Interviewer: The site on ribosomal protein L18e from a Candidatus Bathyarchaeota archaeon mixes exposed strand backbone, hydrophobic side chains and helices bearing both charges. How can a nanobody satisfy all of these at once?

The target is: MSRSPELRSRAARKVLLAVEESAKHSRFWKSVEEILSKSRSRRAEVNIGKIARLTKPGDKIVVPGKVLGGGSIKHAVTVAALSFSSTALNKLRAAGCNVMQIDEFAKVEPKGSGVKIIV

The starting nanobody is: QVQLVESGGGLVQAGGSLRLSCTASGRTLDNYQLAWFRQAPGKEREFLATVTPYVGTPYYMDSVKGRFTISRDKGKNTVYLQMDSLKPEDTAVYYCTAQDPRNPRNEYWGQGTQVTVSS

Predicted starting complex, target first:
């Protein structure tokens, strides 16, 4: 109980509400909603290296959690997440990646066509 | 096609402030991810701050957090970097960038503006 659940819960709740609306019209966003809704007290923590291995240039992905700075990436993708470590932010931007929150990304890709979920 | 023009650079004493502006022509930046980078002589290009499309959430590198503020004015198709408490190590050419969130390989760069901070 010592983690900062109120900040994470508030951010996650805002994102979940936005995703719930998108999920009414998209199987992709329904999948994201289900992952975010079923979290028991943890969110995904995904390192840059995993993103690099699972994507190709131009891909768009959702991480339902935090992106961490482990590993490297040399190609441009769009990454939507709940949060980014400082190291991850630097590495993603240096590689030409877009970074944004999941609810912001739902405005960019309301149907989620071609978007990958990485956990 | 987007053309970006930075302005507001110059010579300033340590502890002073400058506000950089970056104005786009060709199309609106409303839905673009906007960022500021800098490059000092003999160093690699450094990411400083970004503001997300639509919502406008800012992210900052630790080296400038609390001293620099990124913002956008959608009505003027302009992104700003307010730089306070300037230090000699902030001396660099400053670049604004705009990146299409739907196609991260489409990234536009300005020509750069020189900022020089004297002791």
């Amino acid at each position: 109980m010592s983690r900062s659940p109120e900040l994470r819960s508030r951010a996650a709740r805002k994102v979940l509400l936005a995703v719930e609306e998108s999920a009414k019209h998209s199987r992709f966003w329904k999948s994201v909603e289900e992952i975010l809704s079923k979290s028991r007290s943890r969110r995904a923590e995904v390192n840059i290296g995993k993103i690099a291995r699972l994507t190709k240039p131009g891909d768009k992905i959702v991480v339902p959690g935090k992106v961490l700075g482990g590993g490297s990436i040399k190609h441009a993708v769009t990454v939507a997440a709940l949060s980014f470590s400082s190291t991850a932010l630097n590495k993603l931007r240096a590689a030409g990646c877009n970074v944004m929150q999941i609810d912001e990304f739902a405005k960019v890709e309301p149907k989620g066509s071609g978007v990958k979920i990485i956990v | 096609q987007v053309q970006l023009v930075e302005s507001g650079g110059g010579l300033v004493q340590a502890g002073g402030s400058l506000r950089l502006s970056c104005t786009a022509s060709g199309r609106t930046l409303d839905n673009y991810q906007l960022a500021w980078f800098r490059q000092a002589p003999g160093k690699e290009r450094e990411f400083l701050a970004t503001v997300t499309p639509y919502v406008g959430t800012p992210y900052y590198m630790d080296s400038v957090k609390g001293r620099f503020t990124i913002s956008r004015d959608k009505g003027k198709n302009t992104v700003y970097l307010q730089m306070d408490s300037l230090k000699p190590e902030d001396t660099a050419v400053y670049y604004c960038t705009a990146q299409d969130p739907r196609n991260p390989r489409n990234e536009y760069w300005g020509q750069g503006t020189q900022v020089t901070v004297s002791s």

Designer: We can examine that through replacements in the binder, comparing each mutant with the template, the best design so far. None of these binders has been made or assayed; structures and outcomes alike are computed. Numbering is sequential along each chain, not by an antibody scheme.

Interviewer: I need a binder at least as good as the template. Does Tyr59 to Arg with Gln99 to Asn clear that bar?

Designer: No, it is predicted to fall far short. In CDR2, Tyr59 rests on the target's Leu89, while Gln99 in CDR3 hydrogen-bonds to the target's Arg93 and Gly96 backbone. The mutant has no reliable pose, and either replacement could be responsible.

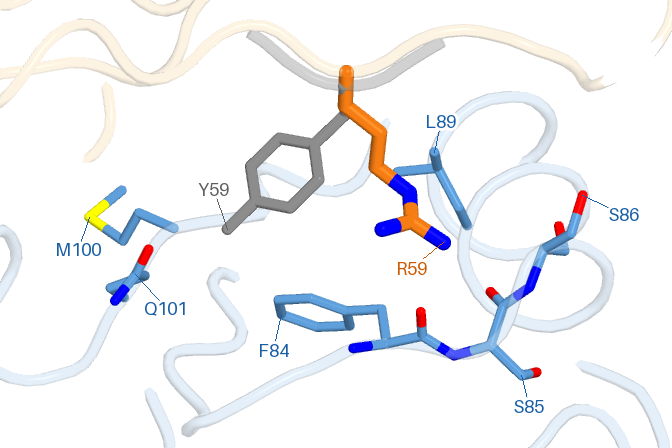
Tyr59 to Arg near the target's Phe84, Leu89 and Met100, with the old side chain gray, the new one orange and target residues blue. In every panel, a dashed line is a polar contact in that particular model; a bond that most other predictions lack is treated as absent in the text.

Interviewer: Does Gln33 to Glu, in CDR1, impair binding?

Designer: Yes, severely, in the prediction. Gln33 lies against the target's Asn98 and hydrogen-bonds to its Val99 backbone. No convincing complex emerges with Glu, perhaps because a carboxylate cannot donate that bond.

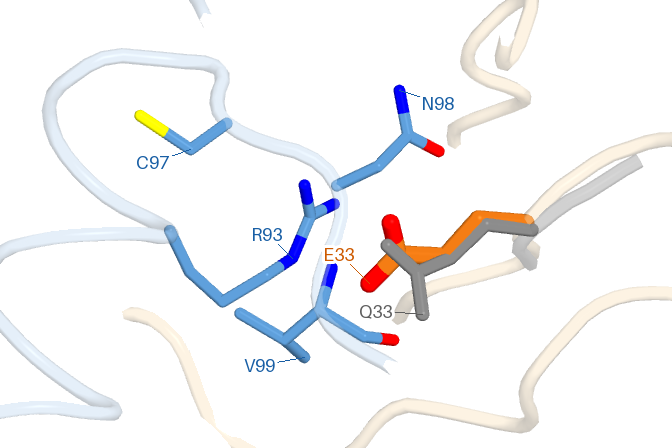
Gln33 to Glu near the target's Asn98 and Val99.

Interviewer: Consider Pro101 to Glu, in CDR3. Does it raise, lower or preserve binding?

Designer: It lowers predicted binding sharply. Pro101 touches the target's Val108 and makes a backbone hydrogen bond to its Thr78. The mutant's placement is uncertain, but a charge probably suits this hydrophobic spot poorly.

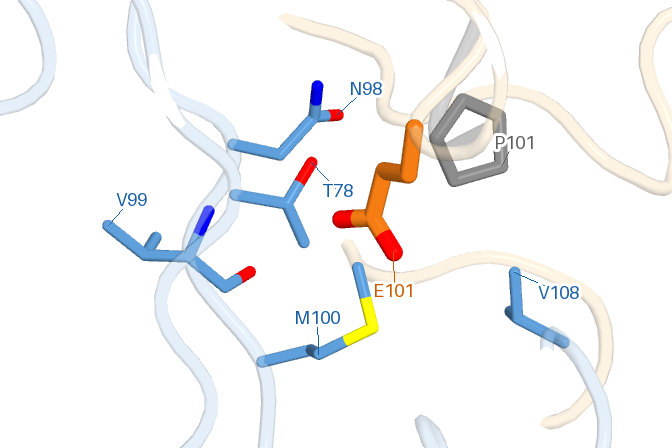
Pro101 to Glu near the target's Thr78, Met100 and Val108.

Interviewer: Does Asp100 to Arg with Pro104 to Leu measure up to the template?

Designer: No, it is computed to be far weaker. Asp100's backbone bonds to the target's Asn98, and Pro104 nestles against the target's Gly58, Ala76 and Val77. With two CDR3 changes and no dependable pose, I cannot divide the blame.

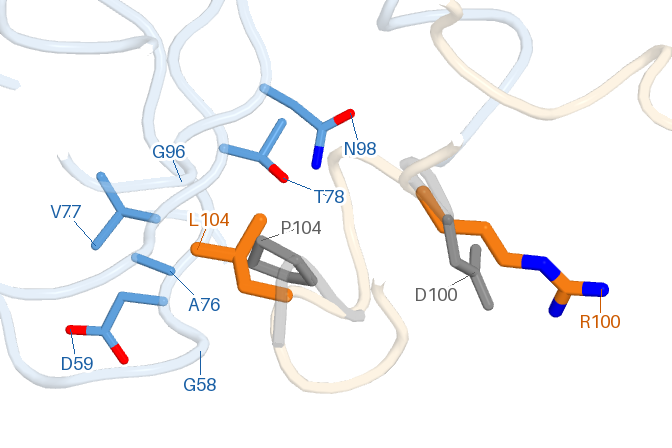
Pro104 to Leu and Asp100 to Arg near the target's Gly58, Ala76 and Asn98.

Interviewer: Does Thr57 to Ser, in CDR2, harm binding?

Designer: Yes, the predicted damage is large. Thr57 hydrogen-bonds to the target's Glu104. Ser retains a hydroxyl, so that contact doesn't explain why the mutant cannot be docked convincingly.

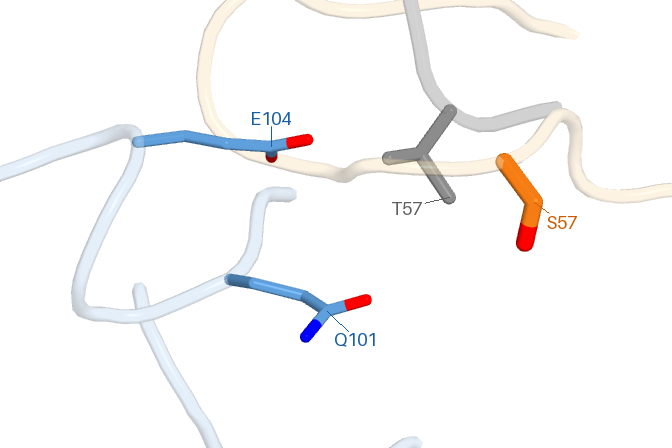
Thr57 to Ser near the target's Gln101 and Glu104.

Interviewer: Which way does Tyr59 to Asp with Asp100 to Glu move binding?

Designer: Far down, by prediction, leaving no trustworthy pose. The template has Tyr59's ring on the target's Leu89 and Asp100's backbone bonded to the target's Asn98. I suspect the lost ring, since Glu has the same backbone as Asp, but this pair cannot establish that.

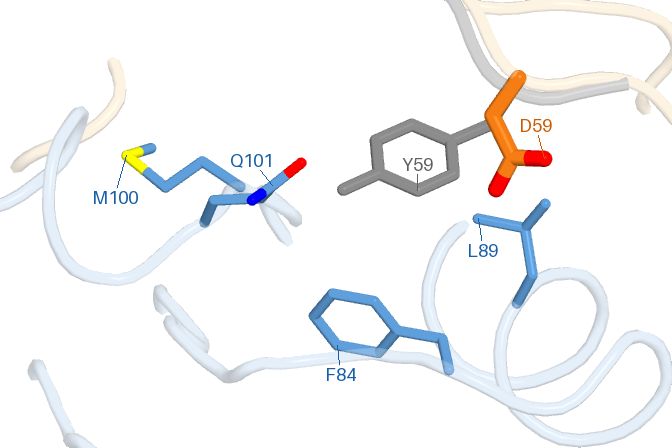
Tyr59 to Asp near the target's Phe84, Leu89 and Met100.

Interviewer: Is Gly56 to Asn at least as good as the template?

Designer: No, its expected binding is far poorer. Gly56 only grazes the target's Glu104, and the mutant's position is unresolved. Contacts explain little here; CDR2 may need glycine's backbone freedom.

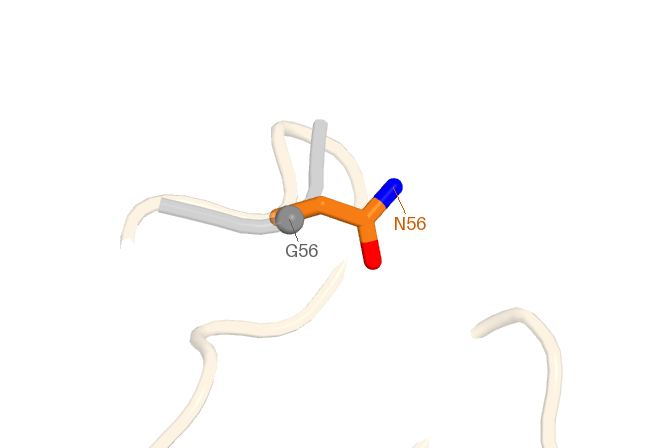
Gly56 to Asn, with no target residue near enough to be drawn.

Interviewer: Does Pro104 to Tyr with Arg105 to Met impair binding?

Designer: Yes, heavily, as modelled. Pro104 sits against the target's Gly58, Ala76 and Val77, and Arg105 against its Pro57. No credible pose remains, and the two effects cannot be separated.

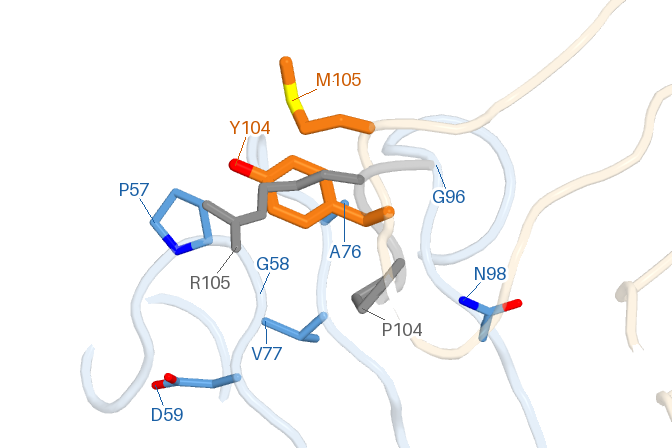
Pro104 to Tyr and Arg105 to Met near the target's Pro57, Gly58 and Ala76.

Interviewer: Consider Thr57 to Asn with Gln99 to Glu. What happens to binding?

Designer: It is predicted to drop steeply. Both original residues make hydrogen bonds, Thr57 to the target's Glu104 and Gln99 to its Arg93 and Gly96. Whether the replacements can do likewise is unclear, as the mutant has no settled placement.

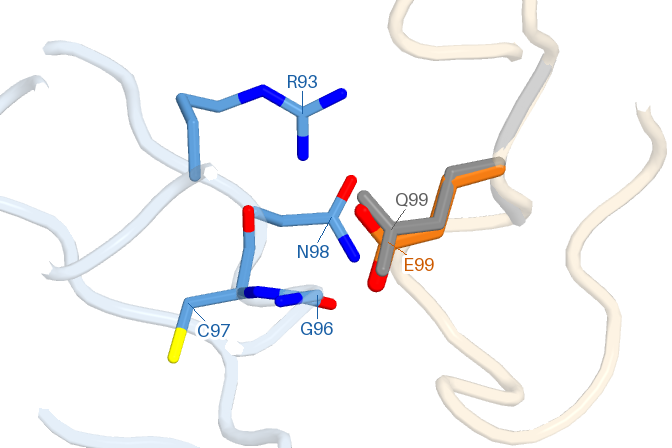
Gln99 to Glu near the target's Arg93, Gly96 and Asn98.

Interviewer: Does Pro104 to Phe clear the bar?

Designer: No, its predicted binding falls short. Phe keeps the target's Gly58 and Ala76 but trades Val77 for Asn98. The binder shifts, and Pro101 loses its bond to the target's Thr78. Compact, rigid proline probably fits better, consistent with the mutants carrying Leu or Tyr here.

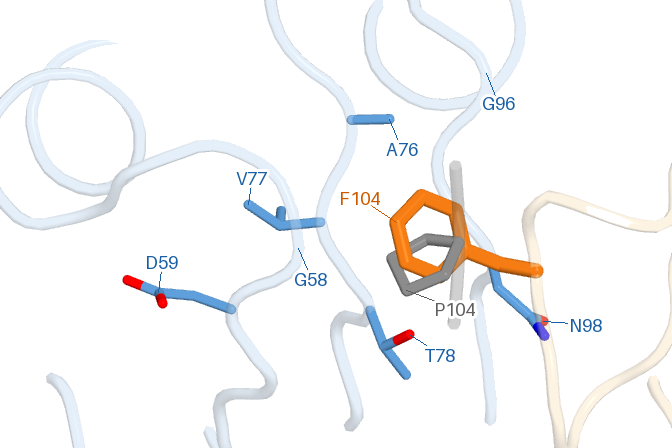
Pro104 to Phe near the target's Gly58, Ala76, Val77 and Asn98.

Interviewer: Does Glu107 to Gln, in CDR3, impair binding?

Designer: No, it greatly improves predicted binding, and this mutant becomes the template. Both side chains merely brush the target's Gly96. Around the target's Asn98, however, Gln33 and Gln99 gain hydrogen bonds and Pro101 gains packing, while Asp100 loses its bond. Removing a charge near backbone carbonyls may help, though the direct contact doesn't explain so large a gain.

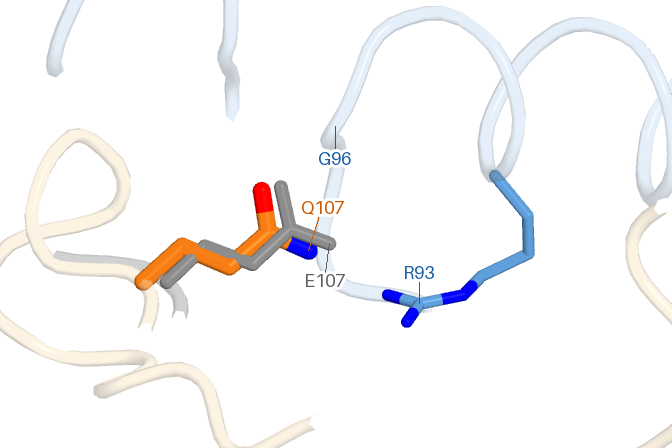
Glu107 to Gln near the target's Arg93 and Gly96.

Interviewer: Does Pro101 to Ile raise, lower or preserve binding?

Designer: It raises computed binding and is carried forward. Ile keeps proline's contacts with the target's Met100 and Val108, though not Asn98 or the Thr78 bond. In CDR2, Tyr54 and Val55 gain contacts with the target's Glu104 and Asp103 respectively, while Thr57 loses its bond. A branched hydrocarbon plausibly suits this greasy patch, where charged Glu fares badly.

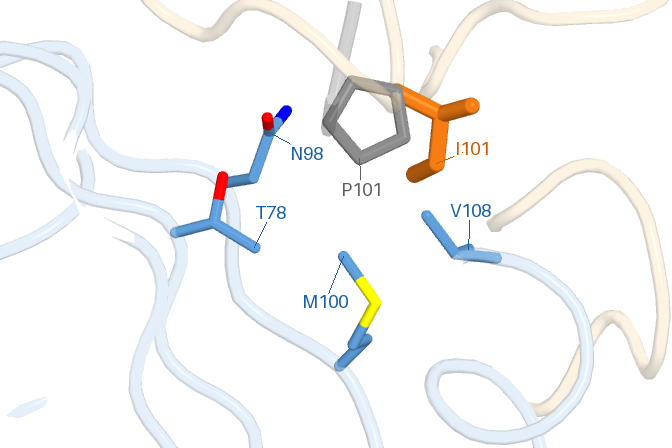
Pro101 to Ile near the target's Thr78, Met100 and Val108.

Interviewer: Is Tyr54 to Val with Tyr59 to Val a match for this template?

Designer: No, it is predicted to be far weaker. Position 54 keeps the target's Glu104 and Lys107 but loses Val108. Position 59 keeps the target's Leu89 but loses Phe84, Met100 and a hydrogen bond to Gln101. Valine seems too short to cover these surfaces, though neither replacement is isolated.

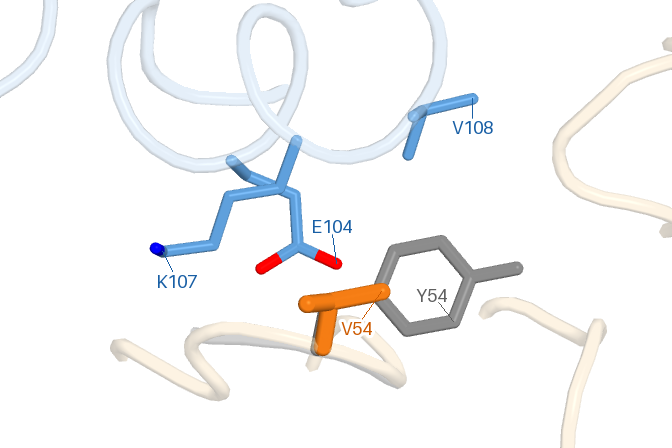
Tyr54 to Val near the target's Glu104, Lys107 and Val108.

Interviewer: Does Asp100 to Glu on its own hurt?

Designer: No, predicted binding is left about the same, and the template stays. Asp scarcely reaches the target's Asn98, whereas Glu bonds to it through the backbone, but Gln33 loses its own bond there. This tolerance points toward Tyr59 to Asp as the trouble in the earlier pair, albeit on a different template.

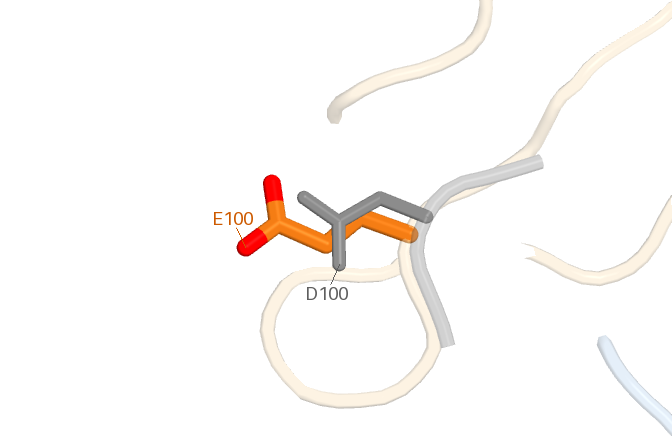
Asp100 to Glu, with no target residue within drawing range.

Interviewer: Consider Arg105 to Gln. Does binding rise, fall or hold?

Designer: It roughly holds in the prediction, so the template keeps Arg. Both touch the target's Pro57, and Gln adds Gly58. The positive charge appears dispensable.

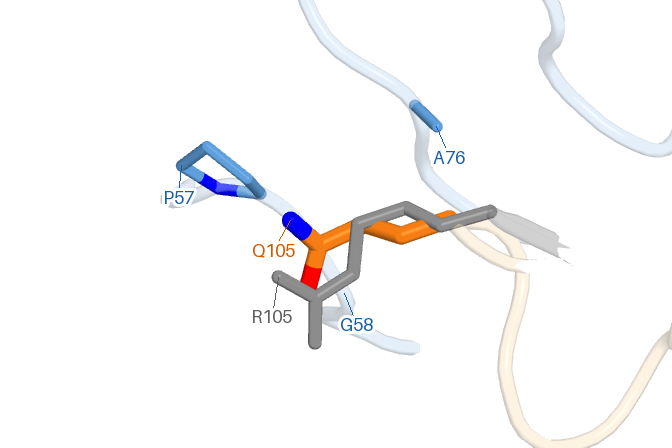
Arg105 to Gln near the target's Pro57, Gly58 and Ala76.

Interviewer: Does Thr50 to Asn, in CDR2, meet the template's standard?

Designer: No, it is modelled to bind far less well. Thr is only just in reach of the target's Val99, and Asn also skims Arg93. CDR3 gains contacts, but Tyr54 and Val55 both lose the target's Lys107. The harm may be indirect, through the seating of CDR2.

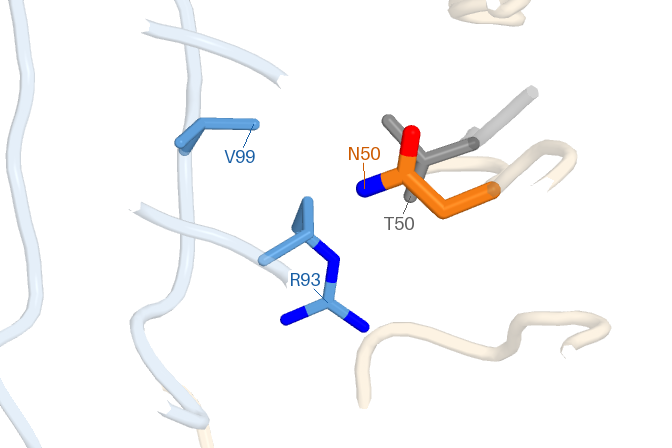
Thr50 to Asn near the target's Arg93 and Val99.

Interviewer: Does Val55 to Phe with Gln99 to Gly impair binding?

Designer: No, predicted binding improves, and both are kept. Phe meets the same target residues as Val, namely Asp103, Glu104 and Lys107, perhaps covering their aliphatic stems more fully. Gly gives up Gln99's bonds to the target's Arg93, Gly96 and Asn98, so those are not essential here. Neither replacement can take the credit alone.

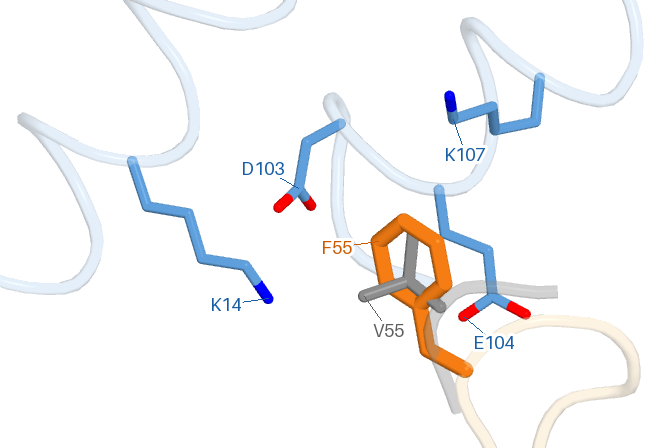
Val55 to Phe near the target's Asp103, Glu104 and Lys107.

Interviewer: Which design is best overall?

Designer: The one combining Glu107 to Gln, Pro101 to Ile, Val55 to Phe and Gln99 to Gly. It is predicted to bind far better than the start, with a confidently modelled interface.

Its sequence is: QVQLVESGGGLVQAGGSLRLSCTASGRTLDNYQLAWFRQAPGKEREFLATVTPYFGTPYYMDSVKGRFTISRDKGKNTVYLQMDSLKPEDTAVYYCTAGDIRNPRNQYWGQGTQVTVSS

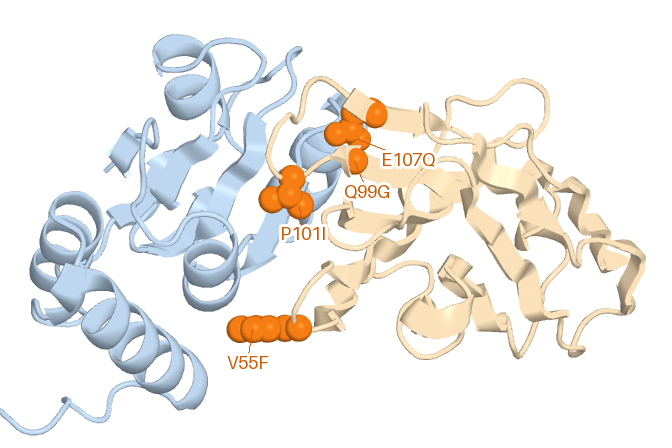
The final complex, with the target pale blue, the binder pale orange and side chains differing from the start as orange spheres.

Interviewer: What does this target want from a binder?

Designer: The predictions favor hydrophobic cover flanked by neutral hydrogen-bonding groups. The binder's Ile101 covers the target's Met100 and Val108, while Tyr59 and framework Phe47 and Met61 gather around the target's Leu89. The binder's aromatic Tyr54 and Phe55 lie along the target helix at Glu104 and Lys107. Its Gln33 and Gln107 offer amides to the target's backbone at Val99 and Gly96, and compact Pro104 fits by the target's Gly58 and Ala76.

In the binder, positions 100 and 105 tolerate some variation, and Gly99 works alongside Phe55. The predictions argue against acids at 33, 101 and 107, bulk at 104, shrinking both interface tyrosines, and disturbing Thr50, Gly56 or Thr57.